The starting design was a 124-residue nanobody modelled against the gammaproteobacterial thiol:disulfide interchange protein DsbD. All structures and binding effects described here were computed, and none was measured.

Target sequence: MGQTQAHLNFTQIKNVDELNSALAEAKGKAVMLDLYADWCVACKEFEKYTFSDPQVQSALKETVLLQANVTANNAQDKALLKQLNVLGLPTILFFNQQGQEQPEQRVTGFMDAAAFSAHLRNRQP

Starting design: QVQLVESGGGLVQAGGSLRLSCAASGRISSNLAMGWFRRAPGKEREFVATIRWSDGRTFYTDSVKGRFTISRDHAKNTVSLQMNSLRPEDTAVYYCAAGLLYTVRGAYIIELYWGQGTRVTVSA

Backbone model:
Amino acid sequence: MGQTQAHLNFTQIKNVDELNSALAEAKGKAVMLDLYADWCVACKEFEKYTFSDPQVQSALKETVLLQANVTANNAQDKALLKQLNVLGLPTILFFNQQGQEQPEQRVTGFMDAAAFSAHLRNRQP
Amino acid sequence: QVQLVESGGGLVQAGGSLRLSCAASGRISSNLAMGWFRRAPGKEREFVATIRWSDGRTFYTDSVKGRFTISRDHAKNTVSLQMNSLRPEDTAVYYCAAGLLYTVRGAYIIELYWGQGTRVTVSA
Repeated sequence: MGQTQAHLNFTQIKNVDELNSALAEAKGKAVMLDLYADWCVACKEFEKYTFSDPQVQSALKETVLLQANVTANNAQDKALLKQLNVLGLPTILFFNQQGQEQPEQRVTGFMDAAAFSAHLRNRQP
Repeated sequence: QVQLVESGGGLVQAGGSLRLSCAASGRISSNLAMGWFRRAPGKEREFVATIRWSDGRTFYTDSVKGRFTISRDHAKNTVSLQMNSLRPEDTAVYYCAAGLLYTVRGAYIIELYWGQGTRVTVSA
């Protein structure tokens, strides 16, 4: 039997205020924020080949998953990207159990499931 | 600057086919993704299909898989959407889009370009 096509369930945020609220509610757990656009091929590759992988999903089971969909690239989206200093897509941000971002742990660009699993194991929970 | 011009829209009966084309004026880099979105009357714009310029990798929304094919032509700087087995719910204004997405050590600008749209009407 092949791999199960399970999906990760992301909570959507639209701006930094919503991010901060989600971080406050997630105290005690690590947080991952995925910056995503529907037309971004590398973002689609992450979803299809990396987020679908059982080892990746197992590594994320105790992680609060947030996503910002910036497909429209409107003023709100641009403000969010600027405030987070996100220069391109895909970009994934990681926050520790105290809600503090670990900038050295950001992922930029596509990363396959094996590499991403290893990346997740090297995080500080 | 990049300008996008769509063509190929029109009126077609259910079960029919149309081919949309999008011509880009300007330069298309290897990291560019091009694609199609649509907006049906009374609905929000939704993603249809995307193709990465460099290697031709494609992705489609579920409702069009197996019926629509996106392709690119390097010589003509065009992206096409072949739409087969059309249904009334495919009725929409179709927009070509191009996005430049980079991750590098310097500041890069995310730029998104839209065409003016071409109307597709699928009659029952």

Residues were numbered sequentially along each chain, without an antibody scheme. The binder's CDR2 loop lay against a target helix bearing Val41, Lys44, Glu45 and Lys48. Its framework residues Phe37 and Phe47 met the adjacent target loop at Trp39, while CDR3 reached target Trp39, Asn73 and the loop from Leu87 to Leu89. Each subsequent design added one mutation to the running best, initially this starting design.

## Design 1: p.Phe59Gly

This mutation removed a CDR2 ring that rested on target Val41, Lys44, Glu45 and Lys48. Benchmarked against the running best, the variant ranked lower for predicted binding. No reliable pose emerged, but glycine presumably left the helix face uncovered.

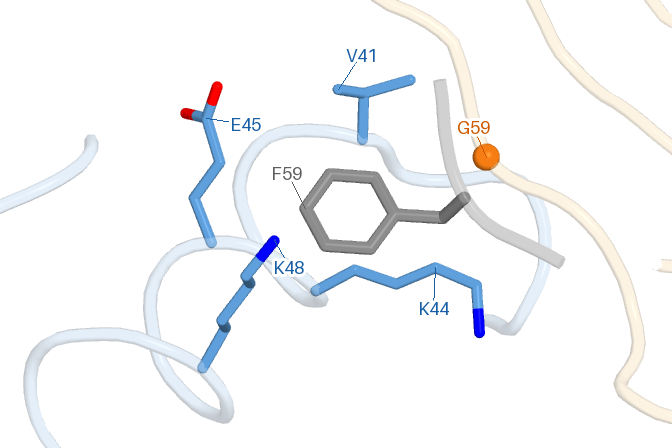
Binder p.Phe59Gly beside target Val41, Lys44, Glu45 and Lys48, with the old residue gray, the new orange and the target blue. Each close-up shows one of several predicted models, with close polar atoms joined by dashes; the discussion ignores those that don't recur across predictions.

## Design 2: p.Ile110Thr

Polar threonine replaced a CDR3 isoleucine that lay against target Leu87, Gly88 and Leu89. Compared with the running best, the binder showed essentially no change in predicted affinity, and isoleucine was retained. Threonine only grazed target Asn73, suggesting that the original contacts contributed little at this stage.

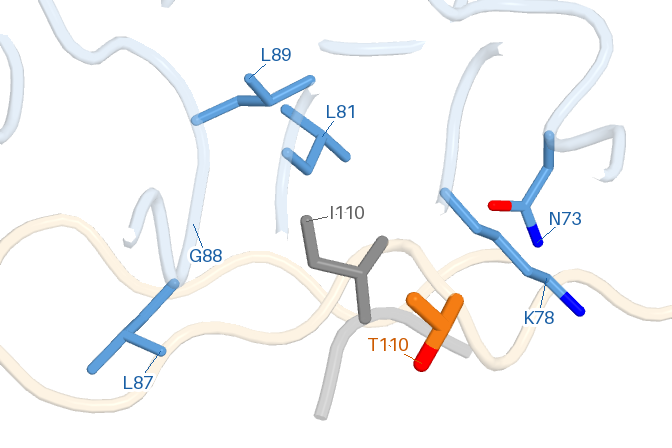
Binder p.Ile110Thr with target Asn73 and Leu87 to Leu89.

## Design 3: p.Arg52His

Binder Arg52 touched target Val41 and formed a salt bridge with Glu45. Histidine at this CDR2 position was predicted to disfavor binding. Its placement was uncertain, although a shorter, mostly neutral side chain would be unlikely to preserve that charge pair.

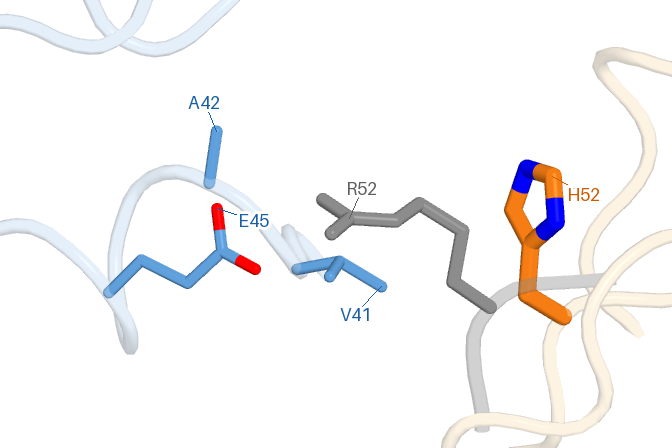
Binder p.Arg52His with target Val41, Ala42 and Glu45.

## Design 4: p.Ile110Leu

Binder Ile110, beside target Leu87 to Leu89, was exchanged for its isomer. Predicted affinity was similar to that of the running best, which stayed in place. Leucine merely brushed target Asn73, Val86 and Leu87, again implying that close contact between this residue and the loop was dispensable.

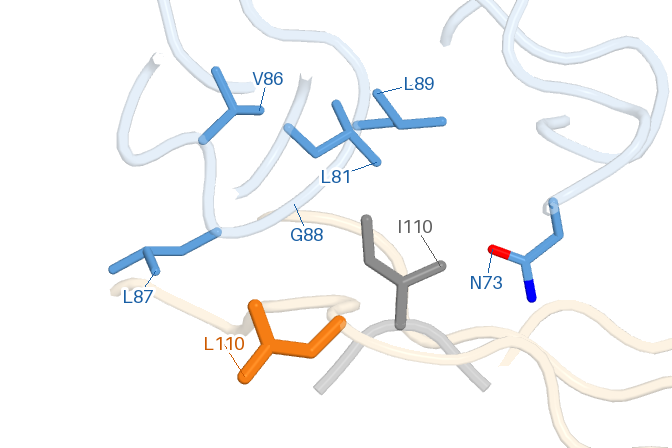
Binder p.Ile110Leu with target Asn73 and Val86 to Leu89.

## Design 5: p.Phe59Tyr

A hydroxyl was added to the binder ring covering target Val41, Lys44, Glu45 and Lys48. Binding was expected to fall. The complex could not be modelled with confidence, but aromaticity alone appeared insufficient, perhaps because the hydroxyl was crowded or buried without a partner.

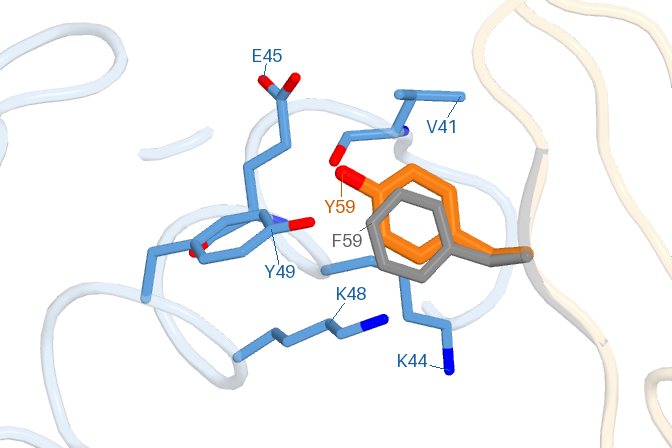
Binder p.Phe59Tyr, overlaid on the earlier pose, with target Val41, Lys44, Glu45, Lys48 and Tyr49.

## Design 6: p.Gly106Asn

Asparagine replaced a CDR3 glycine that had no persistent target contact. The variant ranked about equally with the running best for predicted binding and was not carried forward. Asparagine found no lasting partner either, consistent with a position outside the interface.

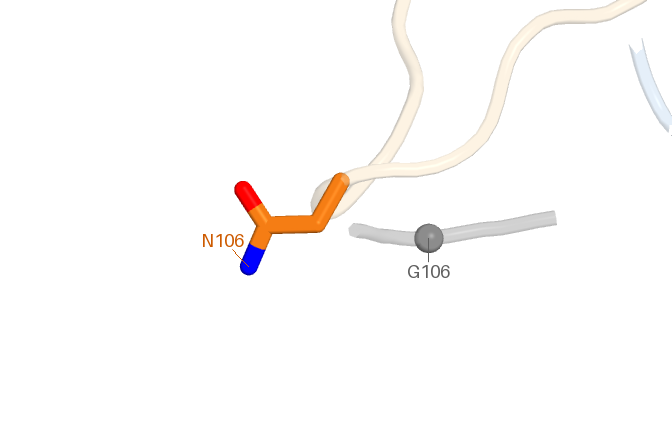
Binder p.Gly106Asn, with the old binder overlaid on the new pose.

## Design 7: p.Thr50Tyr

Thr50 in CDR2 sat against target Trp39 and Val41 and hydrogen-bonded to the Trp39 backbone. The binder carrying tyrosine showed a loss of predicted affinity. No dependable pose was obtained, but the much longer side chain probably could not fit the same space or position its hydroxyl for that bond.

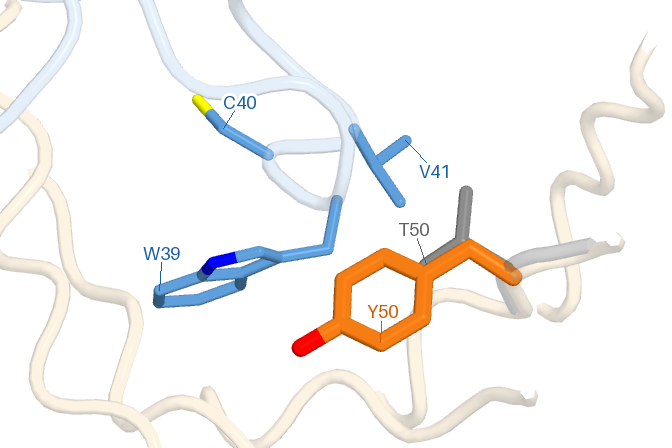
Binder p.Thr50Tyr, overlaid on the earlier pose, with target Trp39, Cys40 and Val41.

## Design 8: p.Ala33Trp

Ala33 in CDR1 lightly touched target Trp39 and Val41. Tryptophan here was computed to disfavor binding. Its contacts remained unresolved, though a bulky indole may have obstructed the approach that a methyl group allowed.

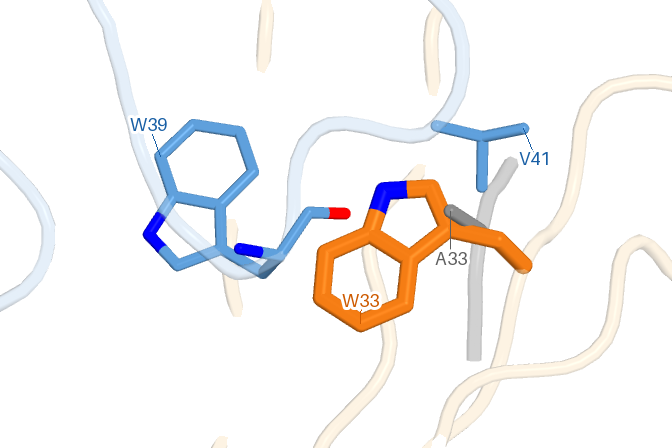
Binder p.Ala33Trp with target Trp39 and Val41.

## Design 9: p.Leu112Gly

This mutation deleted a CDR3 side chain that leaned on target Trp39 and Asn73. Predicted affinity was lower than for the running best. The variant had no well-defined pose; lost hydrophobic contact and a more flexible backbone were both plausible causes.

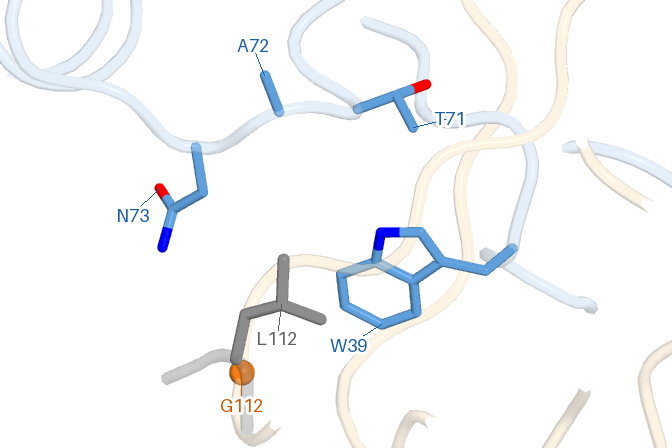
Binder p.Leu112Gly, overlaid on the earlier pose, with target Trp39 and Thr71 to Asn73.

## Design 10: p.Ile51Trp

Tryptophan replaced a CDR2 isoleucine that only skimmed target Val41. Binding was expected to fall. No trustworthy contacts were available to explain this, although the added bulk might have displaced the neighboring binder residues Thr50 and Arg52.

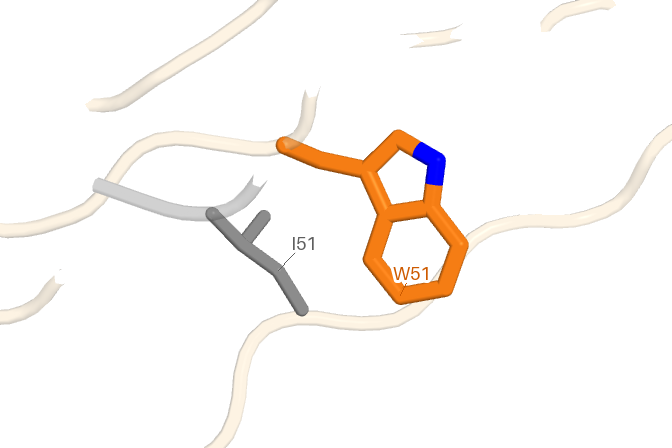
The site of binder p.Ile51Trp.

## Design 11: p.Leu112Ile

Binder Leu112, against target Trp39 and Asn73, became isoleucine. Benchmarked against the running best, the variant ranked higher for predicted binding and took its place. Isoleucine touched the same residues, so the contacts alone did not explain the gain. Branching closer to the backbone may have improved the fit or steadied CDR3.

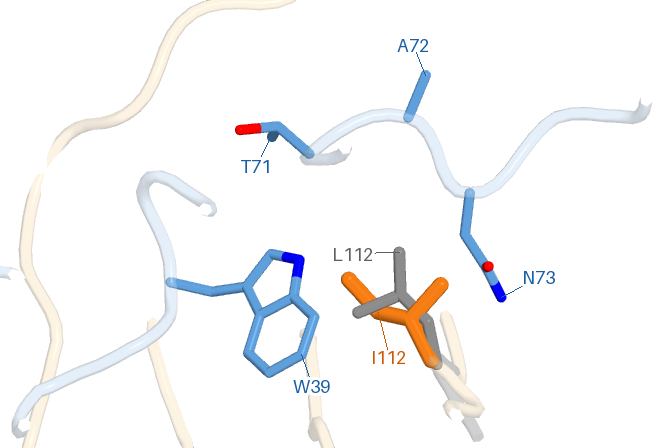
Binder p.Leu112Ile with target Trp39 and Thr71 to Asn73.

## Design 12: p.Leu101Gln

Glutamine replaced a CDR3 leucine that contacted target Trp39 and Cys40. The binder showed a gain in predicted affinity and became the running best. Gln101 hydrogen-bonded to the backbone of target Leu89, and binder Tyr108 gained contact with target Gly88. An amide probably suited this stretch of exposed backbone better than a hydrocarbon did.

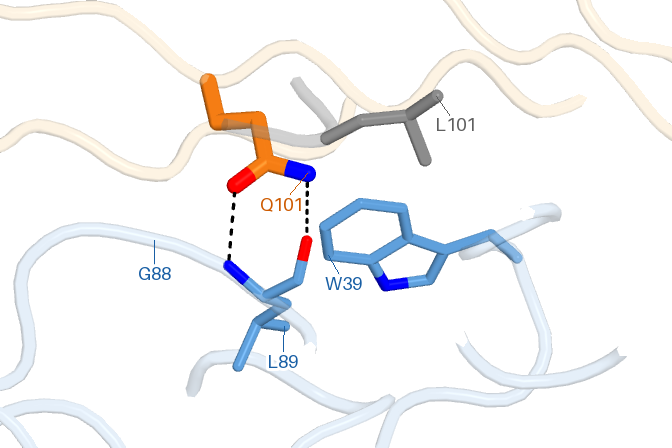
Binder p.Leu101Gln with target Trp39, Gly88 and Leu89, the old binder overlaid on the new pose.

## Design 13: p.Thr58Ala

Thr58 in CDR2 made no sustained contact with the target. Alanine here was predicted to favor binding and was carried forward. It also lacked a steady partner, leaving the gain unexplained by contacts, although an indirect effect on binder Arg57 and Phe59 was conceivable.

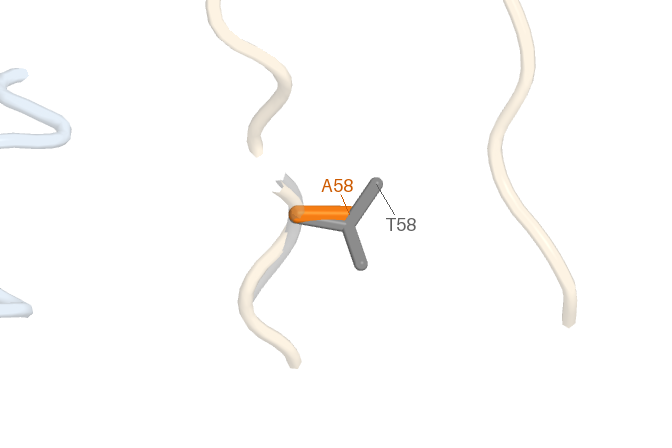
The site of binder p.Thr58Ala.

## Design 14: p.Gly99Met

Methionine replaced a CDR3 glycine that scarcely reached target Trp39. Predicted affinity was far higher, making this the running best. Met99 settled against Trp39, as did binder Phe47 and Gln101, while binder Tyr108 reached target Leu89. The Gln101 hydrogen bond was lost, along with contacts from binder Phe37 to target Asp38 and binder Thr50 to target Val41. The flexible, nonpolar side chain likely filled a gap beside the indole, outweighing these losses.

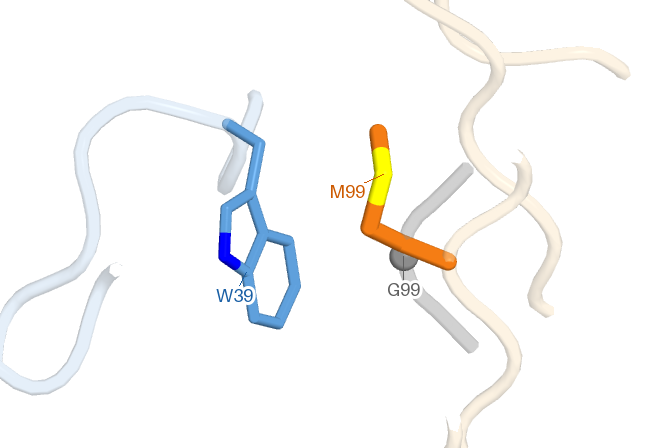
Binder p.Gly99Met with target Trp39.

## Design 15: p.Ile110Phe

By this stage, binder Ile110 lay against target Trp39 and Asn73, with its backbone hydrogen-bonded to Asn73. With phenylalanine, binding was expected to fall sharply. The new residue kept those interactions and added target Leu89, to which binder Gln101 regained its hydrogen bond. However, binder Phe47 lost target Trp39 and binder Tyr108 lost Leu89. Since threonine and leucine had been tolerated in the starting design, the ring's bulk may have disturbed a now more closely fitted interface.

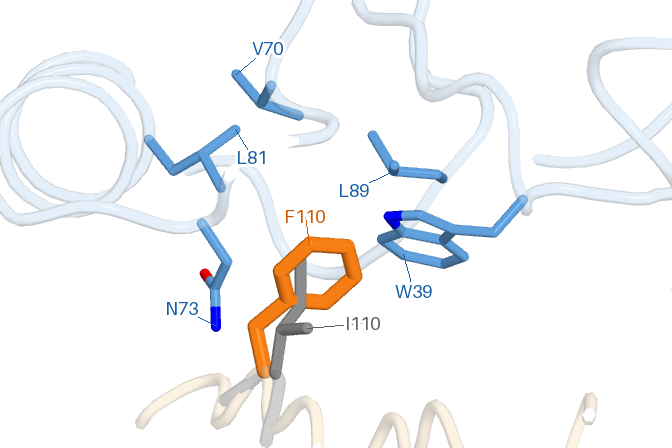
Binder p.Ile110Phe with target Trp39, Val70, Asn73, Leu81 and Leu89.

## Design 16: p.Ile112Val

Binder Ile112, touching target Trp39 and Asn73, was shortened by one carbon. The variant ranked below the running best for predicted binding. Valine retained Asn73, but both it and binder Phe47 lost Trp39. Branching near the backbone thus seemed insufficient without the length to reach the indole.

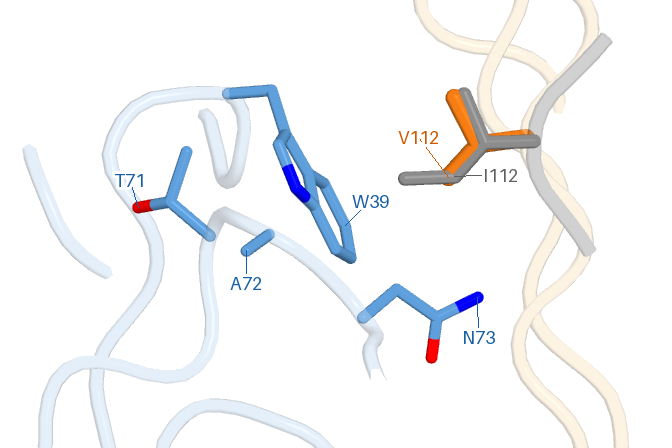
Binder p.Ile112Val with target Trp39 and Thr71 to Asn73.

## Design 17: p.Phe59Glu

Glutamate replaced the binder ring spanning target Val41, Lys44, Glu45 and Lys48. The binder showed a large loss of predicted affinity. Glu59 kept Val41 and Lys44 and formed a salt bridge with Lys48, while binder Glu111 paired with target Lys78. Yet binder Gln101 lost target Trp39, and binder Tyr108 lost target Val86 and Leu89. The charge pairs apparently could not replace the ring's nonpolar surface, and target Glu45 may have repelled the new carboxylate.

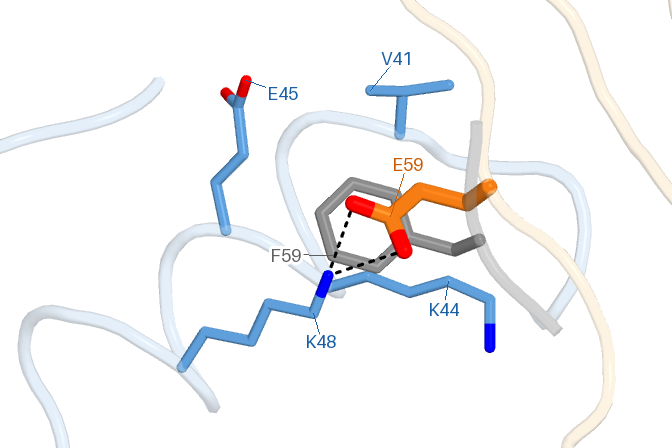
Binder p.Phe59Glu with target Val41, Lys44, Glu45 and Lys48.

## Design 18: p.Gln101Val

Binder Gln101 now rested against target Trp39. Valine here was predicted to disfavor binding strongly. It held no stable target contact, and binder Tyr108 lost target Val86, Gly88 and Leu89. Because glutamine had also outranked leucine, both reach and polarity probably mattered, perhaps by supporting the arrangement of CDR3.

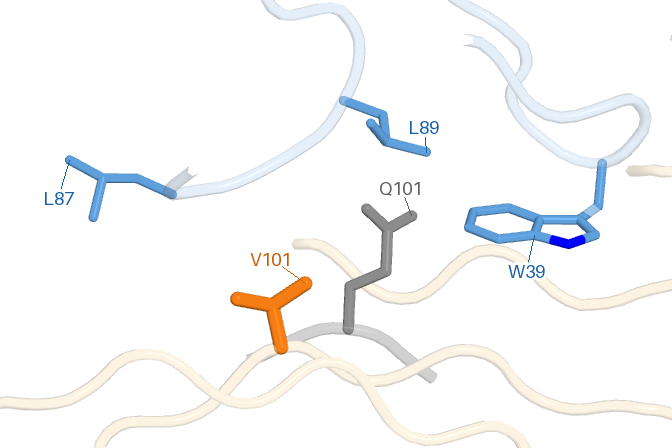
Binder p.Gln101Val with target Trp39, Leu87 and Leu89.

## The overall best design

Design 14 was the overall best, combining p.Thr58Ala, p.Gly99Met, p.Leu101Gln and p.Leu112Ile. It ranked far above the starting design for predicted binding, and its interface was modelled with confidence.

Final sequence: QVQLVESGGGLVQAGGSLRLSCAASGRISSNLAMGWFRRAPGKEREFVATIRWSDGRAFYTDSVKGRFTISRDHAKNTVSLQMNSLRPEDTAVYYCAAMLQYTVRGAYIIEIYWGQGTRVTVSA

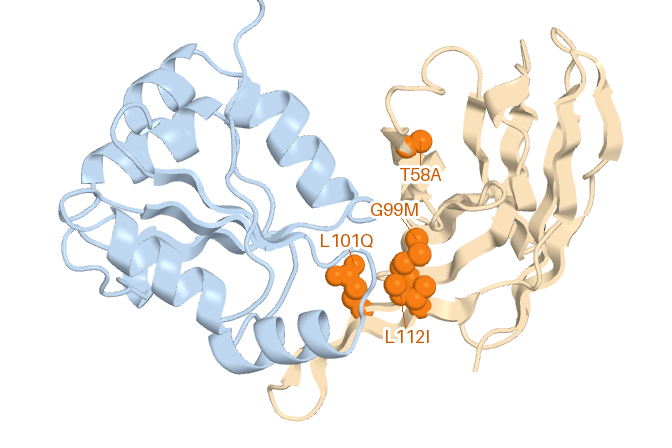
The whole final complex, with the target pale blue, the binder pale orange and side chains that differ from the start as orange spheres.

## What the predictions favored

The predictions favored a binder that surrounded target Trp39 with closely fitting side chains: flexible, nonpolar methionine at 99, long, polar glutamine at 101 and branched isoleucine at 112. Binder Phe37, Phe47 and Ile110 completed this enclosure, with compact Thr50 hydrogen-bonding to the Trp39 backbone. Binder Ile110 and Ile112 also engaged target Asn73, and binder Tyr108 covered target Val86 to Leu89. On the target helix, the preferred arrangement was a plain phenyl ring at binder position 59, with binder Arg52 and Arg57 paired to target Glu45. The roles of binder Phe37, Phe47, Arg57 and Tyr108 rested on modelled contacts alone, since none was mutated.

The predictions disfavored large aromatic residues at binder positions 33, 50, 51 and 110, shorter side chains at 52, 101 and 112, and removal of the Phe59 ring or added polarity there. They did not reliably reward an extra hydrogen bond or salt bridge when it came with lost contact around target Trp39 and the Val86 to Leu89 loop.